Student: The target is a YcgL domain-containing protein from Comamonadaceae: MQLDVYRRREPAHKLSYLIVPAGHEIPQEATSTEWTAHARSVELDEHADELVEYGIEHPEQQLEQKGYAITSLDHQLEERD

The starting antibody Fv, with heavy (HC) and light (LC) chains each numbered sequentially, is: VH: QVQLQESGPGLVKPSETLSLTCTVSGFIGELDSYHWVRQAPGKGLEWLGVIVDFEAVLYNTPFTSRLTISVDTSKNQFSLKLSSVTAADTAVYYCARREGSGLQHWGQGTLVTVSS VL: EIVLTQSPDFQSVTPKEKVTITCRASQSVSSYLHWYQQKPDQSPKLLIKHASTLQSGIPSRFSGSGSGTDFTLTINSLEAEDAATYYCQQGASPLRTFGQGTKLEIK

A model of the two together, with the target as the first chain:
């Protein structure tokens, strides 16, 4: 499965990541105007650990259940200066 | 090809800050991440945190208030600072690199003892 | 937190025998489970990634299987140099966890 990865800055110097199937639009509930493209056509099986490092819990389960996966509120990354 | 080496003081006093550096030699890929893992004497492995894309960090929950991971790209180094240490922080500290799935490259480890 | 429980904690084994080590996760990790070997006074070494994929340079006597919550590391014909502690690690949650370890000794 090929995936597109997006990134968004959050308050307090945090970062969130969003993954969608390649070629799919950003879901309406994830507000498209703040997401910046981060990577294109990332193969899920080769990059599963990388997606989890973006604070995304169980990326394959989220993709199956809702068609996208996103950083959990508890695991937003801290942006370093 | 990639080699990792931990360095820093082997002895730290209680309540002070433990400070370690991991020096990376060889090729550094864009999609790699660097992790800190520790192992108390006779105990198992404990994951501390990760730096991703040289710009973003995620810490294990118990350490979020005491742990800082930072990077100096000009020296190919990343660092760990753990504040307010106690004897429970005595461990061998490893830096490790993920180059796909799993942690493929590990440093040799450095023992840090917290004692008066 | 995903807890990984290994079994057994310790096993004394004769060379050339088959050894099986298990790892049970407290919730599904799909196939995102890795196995490491750690010899005395050495750093951990990645053996198996993604439940069943052998890391480059690892002898074919090592194999991994499982998905979901139950995983197995198998050493098909034990060699003397396989005396070590073995750890599983999950990669399905951002907060990584390791199993408590399984120590193998050679008789």
């Amino acid at each position: 499965m090929q995936l597109d990865v997006y990134r968004r800055r959050e308050p307090a110097h945090k970062l969130s990541y969003l993954i969608v199937p390649a070629g799919h639009e950003i879901p309406q509930e994830a507000t498209s105007t703040e997401w910046t493209a981060h990577a294109r056509s990332v193969e899920l099986d080769e990059h599963a650990d990388e997606l989890v490092e973006y604070g995304i819990e169980h990326p394959e389960q989220q993709l199956e259940q809702k068609g996208y996966a996103i950083t959990s509120l508890d695991h937003q990354l801290e942006e370093r200066d | 090809q990639v080699q990792l080496q931990e360095s820093g003081p082997g002895l730290v006093k209680p309540s002070e800050t433990l400070s370690l550096t991991c020096t990376v030699s060889g090729f550094i890929g864009e999609l790699d991440s660097y992790h800190w893992v520790r192992q108390a004497p006779g105990k198992g492995l404990e994951w501390l945190g990760v730096i991703v894309d040289f710009e973003a960090v995620l810490y294990n929950t118990p350490f979020t208030s005491r742990l800082t991971i930072s990077v100096d790209t000009s020296k190919n180094q990343f660092s760990l600072k753990l504040s307010s240490v106690t004897a429970a922080d005595t461990a061998v500290y490893y830096c490790a690199r993920r180059e796909g799935s799993g942690l493929q490259h590990w440093g040799q480890g450095t023992l840090v003892t917290v004692s008066s | 937190e995903i807890v990984l429980t290994q079994s057994p904690d310790f096993q004394s084994v004769t060379p050339k025998e088959k050894v099986t080590i298990t790892c049970r996760a407290s919730q599904s990790v799909s196939s995102y489970l890795h196995w490491y070997q750690q010899k005395p006074d050495q750093s951990p070494k990645l053996l198996i990634k993604h439940a069943s994929t052998l890391q480059s340079g690892i002898p074919s006597r090592f194999s991994g299987s499982g998905s979901g919550t139950d995983f197995t590391l198998t050493i098909n014909s034990l060699e003397a140099e396989d005396a070590a502690t073995y750890y599983c690690q999950q990669g399905a949650s951002p907060l990584r966890t390791f199993g408590q370890g399984t120590k193998l000794e050679i008789k």

All structures and outcomes here are computed rather than measured, so real binding may differ.

Is the mutant with glutamine in place of LC Leu95 worse at binding than the starting design?

Tutor: No, they're predicted to be comparable. Either side chain rests against target His75, so leucine seems to offer nothing special there. The starting design stays.

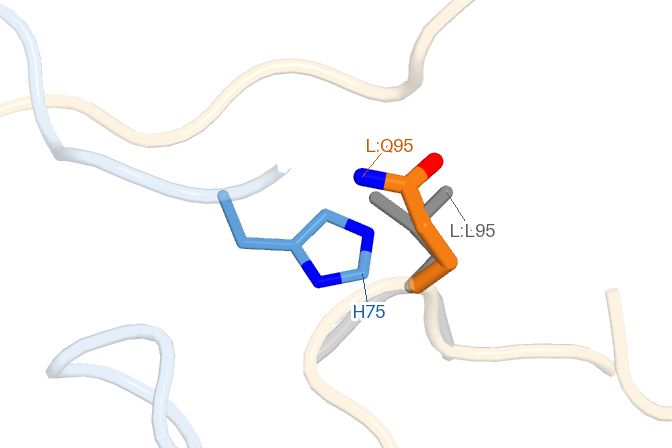
Glutamine in place of LC Leu95 near target His75, with the old side chain gray, the new one orange and the target blue. These views use one predicted model apiece and draw its polar contacts as dashes; a bond that most other predictions lack is treated as absent in the text.

Student: Does asparagine in place of HC Ser101 loosen the hold on the target?

Tutor: No, the predicted hold becomes firmer. In this third heavy-chain binding loop, serine only grazes target Glu46 and Asp49. Asparagine lies against Asp49 and hydrogen-bonds to its backbone, probably because the amide reaches farther. The mutation is kept.

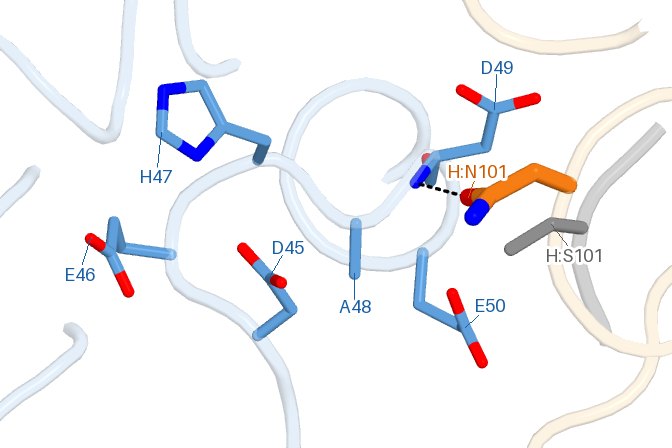
Asparagine in place of HC Ser101, with target Asp45 through Glu50.

Student: True or false: lysine in place of HC Val50 would outperform the best design so far.

Tutor: False, it's predicted to underperform badly. Valine hardly meets target Glu53, while lysine presses against it without forming a salt bridge, and HC Tyr59 loses target Glu78. A long, charged side chain may crowd a glutamate that already has several partners.

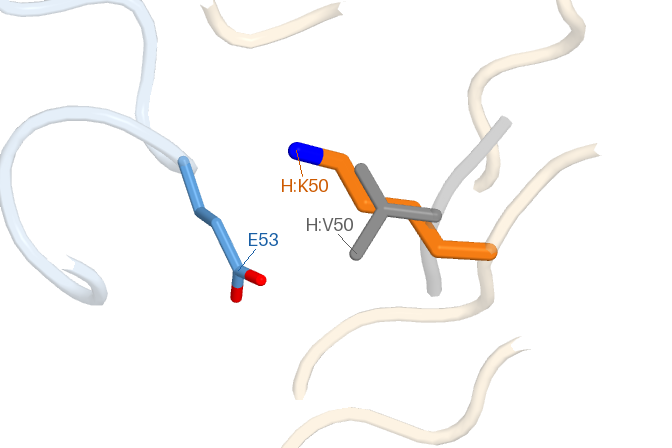
Lysine in place of HC Val50, with target Glu53.

Student: Assume lysine in place of HC Ala56. Is binding predicted to drop?

Tutor: Yes, sharply. Alanine, in the second heavy-chain loop, touches target Leu77. Lysine also reaches target Leu15, Tyr17 and the Glu53 backbone, but hydrogen bonds disappear between HC Val57 and target Glu78, and between HC His35 and target Glu53. Making room for it may unseat the loop.

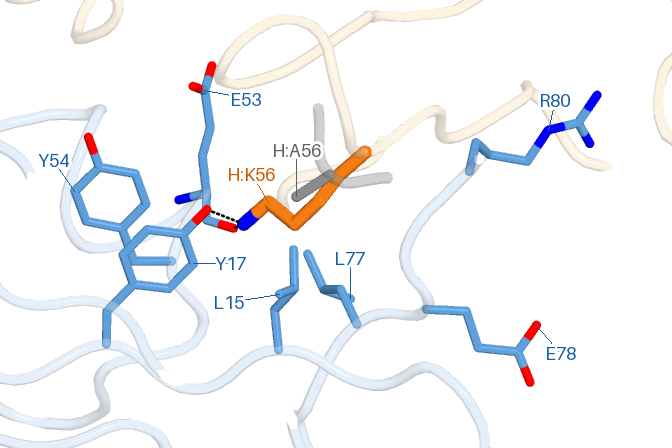
Lysine in place of HC Ala56, with target Leu15, Tyr17, Glu53 and Leu77.

Student: Would isoleucines in place of HC Val52 and HC Val57 hurt the grip?

Tutor: No, they're expected to improve it, and both are kept. HC Ile52 stays against target Glu53 and Tyr54 but leaves Leu77. HC Ile57 retains the backbone hydrogen bond to target Glu78 while its packing moves to Arg80. Elsewhere, HC Glu30 gains target His38 and Ala39. Slightly larger hydrophobic groups may seat the loop better, though neither mutation can be credited alone.

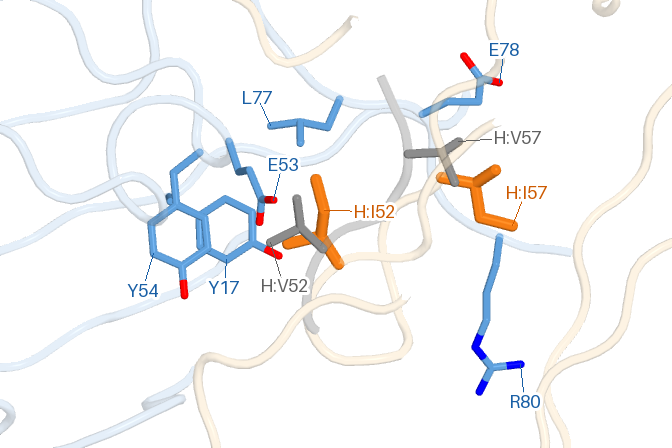
Isoleucines in place of HC Val52 and Val57, with target Glu53, Tyr54, Leu77, Glu78 and Arg80.

Student: Is lysine in place of HC Arg98, together with glutamate in place of LC Gly91, harmful or helpful to the complex?

Tutor: Very harmful, in the prediction. HC Arg98 forms salt bridges with target Glu50 and Glu53, whereas lysine pairs with Asp49 and Glu53. LC Gly91 only brushes target Val52, and glutamate there brings negative charge close to target Asp49 and Glu53. Repulsion, the missing arginine or both could be responsible.

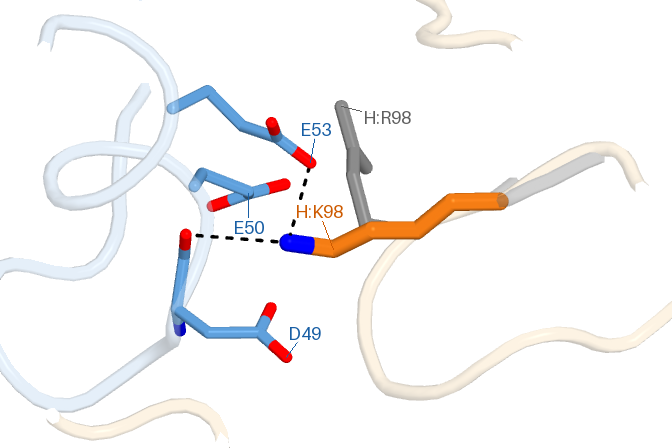
Lysine in place of HC Arg98, with target Asp49, Glu50 and Glu53 and the old binder overlaid on the new pose.

Student: Does the mutant with tyrosine in place of HC Leu31 bind worse than the best design so far?

Tutor: No, their modelled binding is comparable. Leucine, in the first heavy-chain loop, lies on target Val42 and Leu44. With tyrosine the antibody shifts, and the residue meets target His47 and Glu50 instead. It looks like an even trade, and leucine stays.

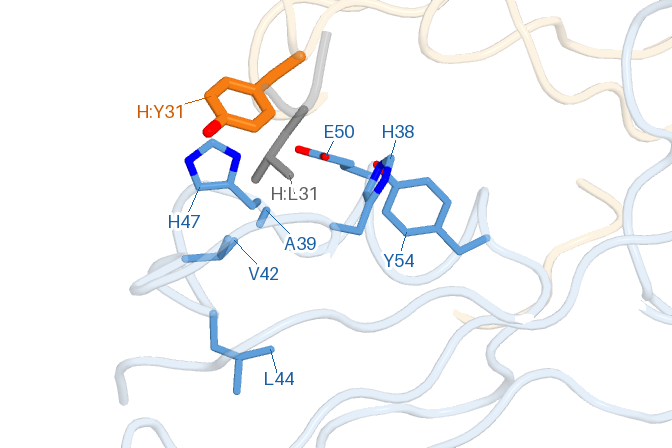
Tyrosine in place of HC Leu31, with target Val42, Leu44, His47 and Glu50.

Student: Does serine in place of LC Tyr32 reduce the hold?

Tutor: Yes, the computed hold is reduced. From the first light-chain loop, tyrosine covers target His47 and Val52. Serine scarcely reaches His47, so it is probably too short for this patch.

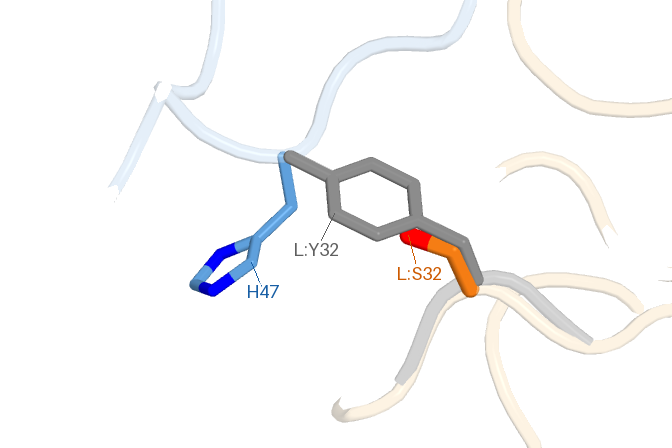
Serine in place of LC Tyr32, with target His47 and the old binder overlaid on the new pose.

Student: True or false: lysine in place of LC Tyr32 would beat the best design so far.

Tutor: False, the two are predicted to tie. Lysine preserves the contacts with target His47 and Val52, suggesting that reach matters more here than an aromatic ring. Tyrosine stays.

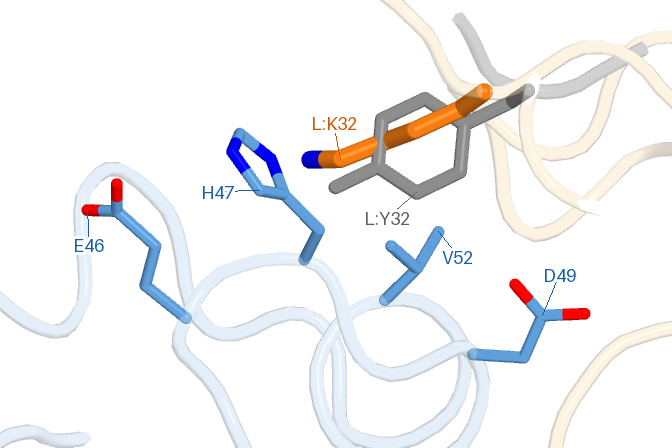
Lysine in place of LC Tyr32, with target Glu46, His47, Asp49 and Val52.

Student: Suppose there is glutamine in place of LC Pro94. Is binding predicted to drop?

Tutor: No, it's predicted to rise. Proline, in the third light-chain loop, sits against target Val52 and Glu53 but cannot donate a hydrogen bond. Glutamine bonds to the backbone of target Glu53 and His75 and nestles against Gly55 and His75. Those bonds plausibly explain the gain, and the mutation carries forward.

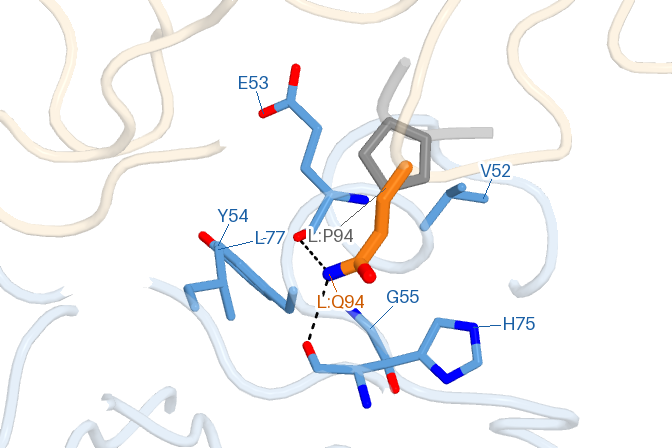
Glutamine in place of LC Pro94, with target Val52, Glu53, Gly55 and His75.

Student: Would aspartate in place of HC Phe54, plus serine in place of HC Asn101, hurt the grip?

Tutor: Yes, predicted binding weakens greatly. HC Asp54 keeps a backbone hydrogen bond to target Arg80 and adds a salt bridge. HC Ser101 gives up target Asp49 for the backbone of Asp45 and Glu46. Undoing the earlier asparagine gain probably contributes, but these contacts don't explain so large a loss.

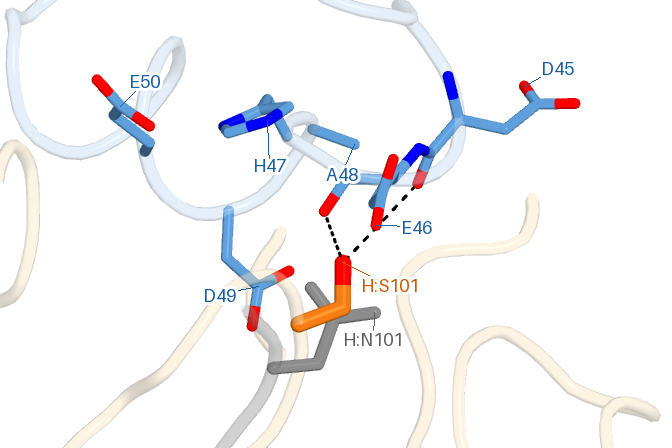
Serine in place of HC Asn101, with target Asp45 through Glu50.

Student: Are tyrosines in place of HC Phe54 and HC Arg98 harmful or helpful?

Tutor: They're modelled as very harmful. HC Tyr54 makes the same backbone bond to target Arg80 as phenylalanine. HC Tyr98 hydrogen-bonds to target Asp49, but the salt bridges to Glu50 and Glu53 vanish. Removing positive charge from this acidic patch is the likelier cause, though the mutations aren't separated.

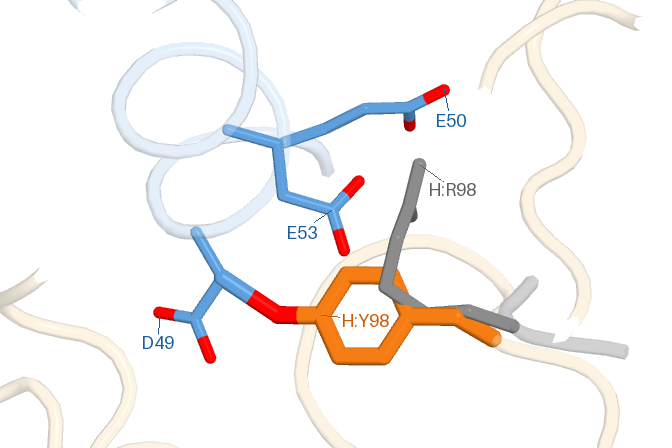
Tyrosine in place of HC Arg98, with target Asp49, Glu50 and Glu53.

Student: Is the mutant with histidine in place of HC Gly102 worse at binding than the best design so far?

Tutor: Yes, it's predicted to be worse. Glycine's backbone hydrogen-bonds to target Asp49, while histidine finds no lasting contact with the target. The loop may need glycine's small size or flexibility to approach so closely.

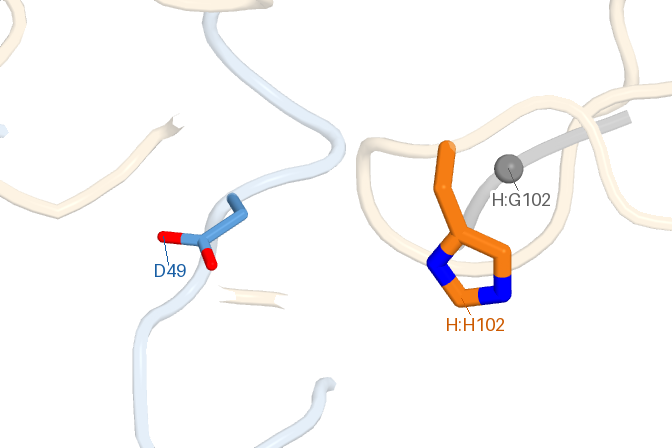
Histidine in place of HC Gly102, with target Asp49.

Student: Does valine in place of HC Ile57, with threonine in place of HC Arg98, reduce the hold?

Tutor: Yes, the expected hold is much weaker. HC Val57 retains the backbone bond to target Glu78 and the contact with Arg80. HC Thr98 offers a hydrogen bond to target Asp49 but no salt bridges, and HC Asn101 loses its bond to that aspartate's backbone. Suspicion again falls on losing arginine, without singling it out.

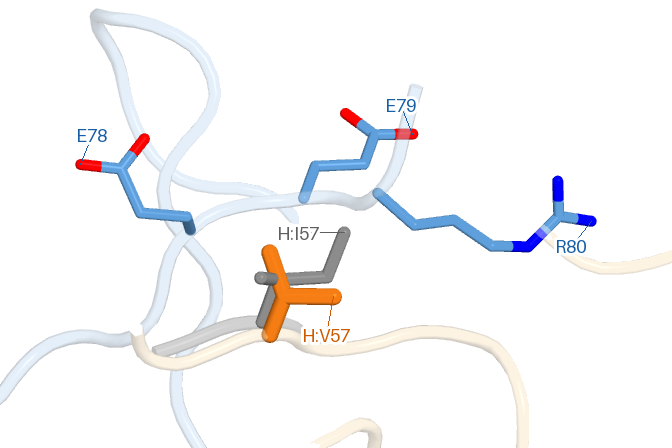
Valine in place of HC Ile57, with target Glu78, Glu79 and Arg80.

Student: True or false: tyrosine in place of HC Ala56 would outperform the best design so far.

Tutor: False, it's predicted to fall far short. Alanine fits against target Tyr17 and Leu77. Tyrosine hydrogen-bonds to target Arg7 and touches Leu15, Leu77 and Glu79, but both it and HC Asp53 lose their packing against target Tyr17. As with lysine, bulk here seems to disturb the fit despite the added contacts.

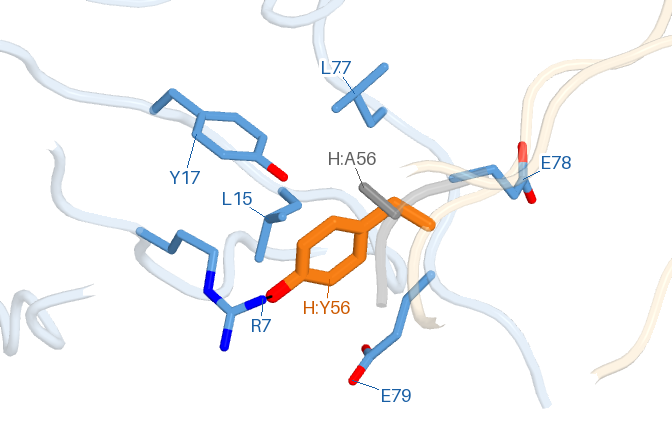
Tyrosine in place of HC Ala56, with target Arg7, Leu15, Tyr17, Leu77 and Glu79.

Student: Which design is best overall?

Tutor: The one combining HC Ile52, HC Ile57, HC Asn101 and LC Gln94. It is predicted to bind far better than the starting design, and its interface is modelled with confidence.

Its sequence is: VH: QVQLQESGPGLVKPSETLSLTCTVSGFIGELDSYHWVRQAPGKGLEWLGVIIDFEAILYNTPFTSRLTISVDTSKNQFSLKLSSVTAADTAVYYCARREGNGLQHWGQGTLVTVSS VL: EIVLTQSPDFQSVTPKEKVTITCRASQSVSSYLHWYQQKPDQSPKLLIKHASTLQSGIPSRFSGSGSGTDFTLTINSLEAEDAATYYCQQGASQLRTFGQGTKLEIK

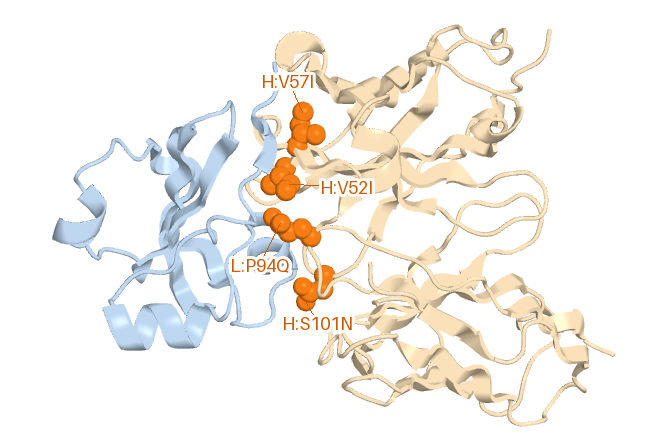
The whole final complex, with the target pale blue, the binder pale orange and side chains that differ from the start as orange spheres.

Student: What does this target want from a binder?

Tutor: The predictions favor positive charges and hydrogen-bond donors placed precisely around target Asp49, Glu50 and Glu53. HC Arg98 and LC Arg96 supply salt bridges, supported by hydrogen bonds from HC Ser33, HC His35, LC His34 and LC His50. Amide side chains at HC 101 and LC 94 reach the target's backbone, and each improves predicted binding as a single mutation.

Along target Leu77 to Arg80, they favor backbone pairing through HC Glu55 and Ile57, in a loop with small alanine at HC 56 and isoleucines together at HC 52 and 57. LC 32 appears to need enough length to reach target His47 and Val52.

They argue against bulk at HC 56 or 102, lysine at HC 50 and a short side chain at LC 32. Replacing HC Arg98 or putting an acid at LC 91 also looks unfavorable, although that evidence comes only from double mutants.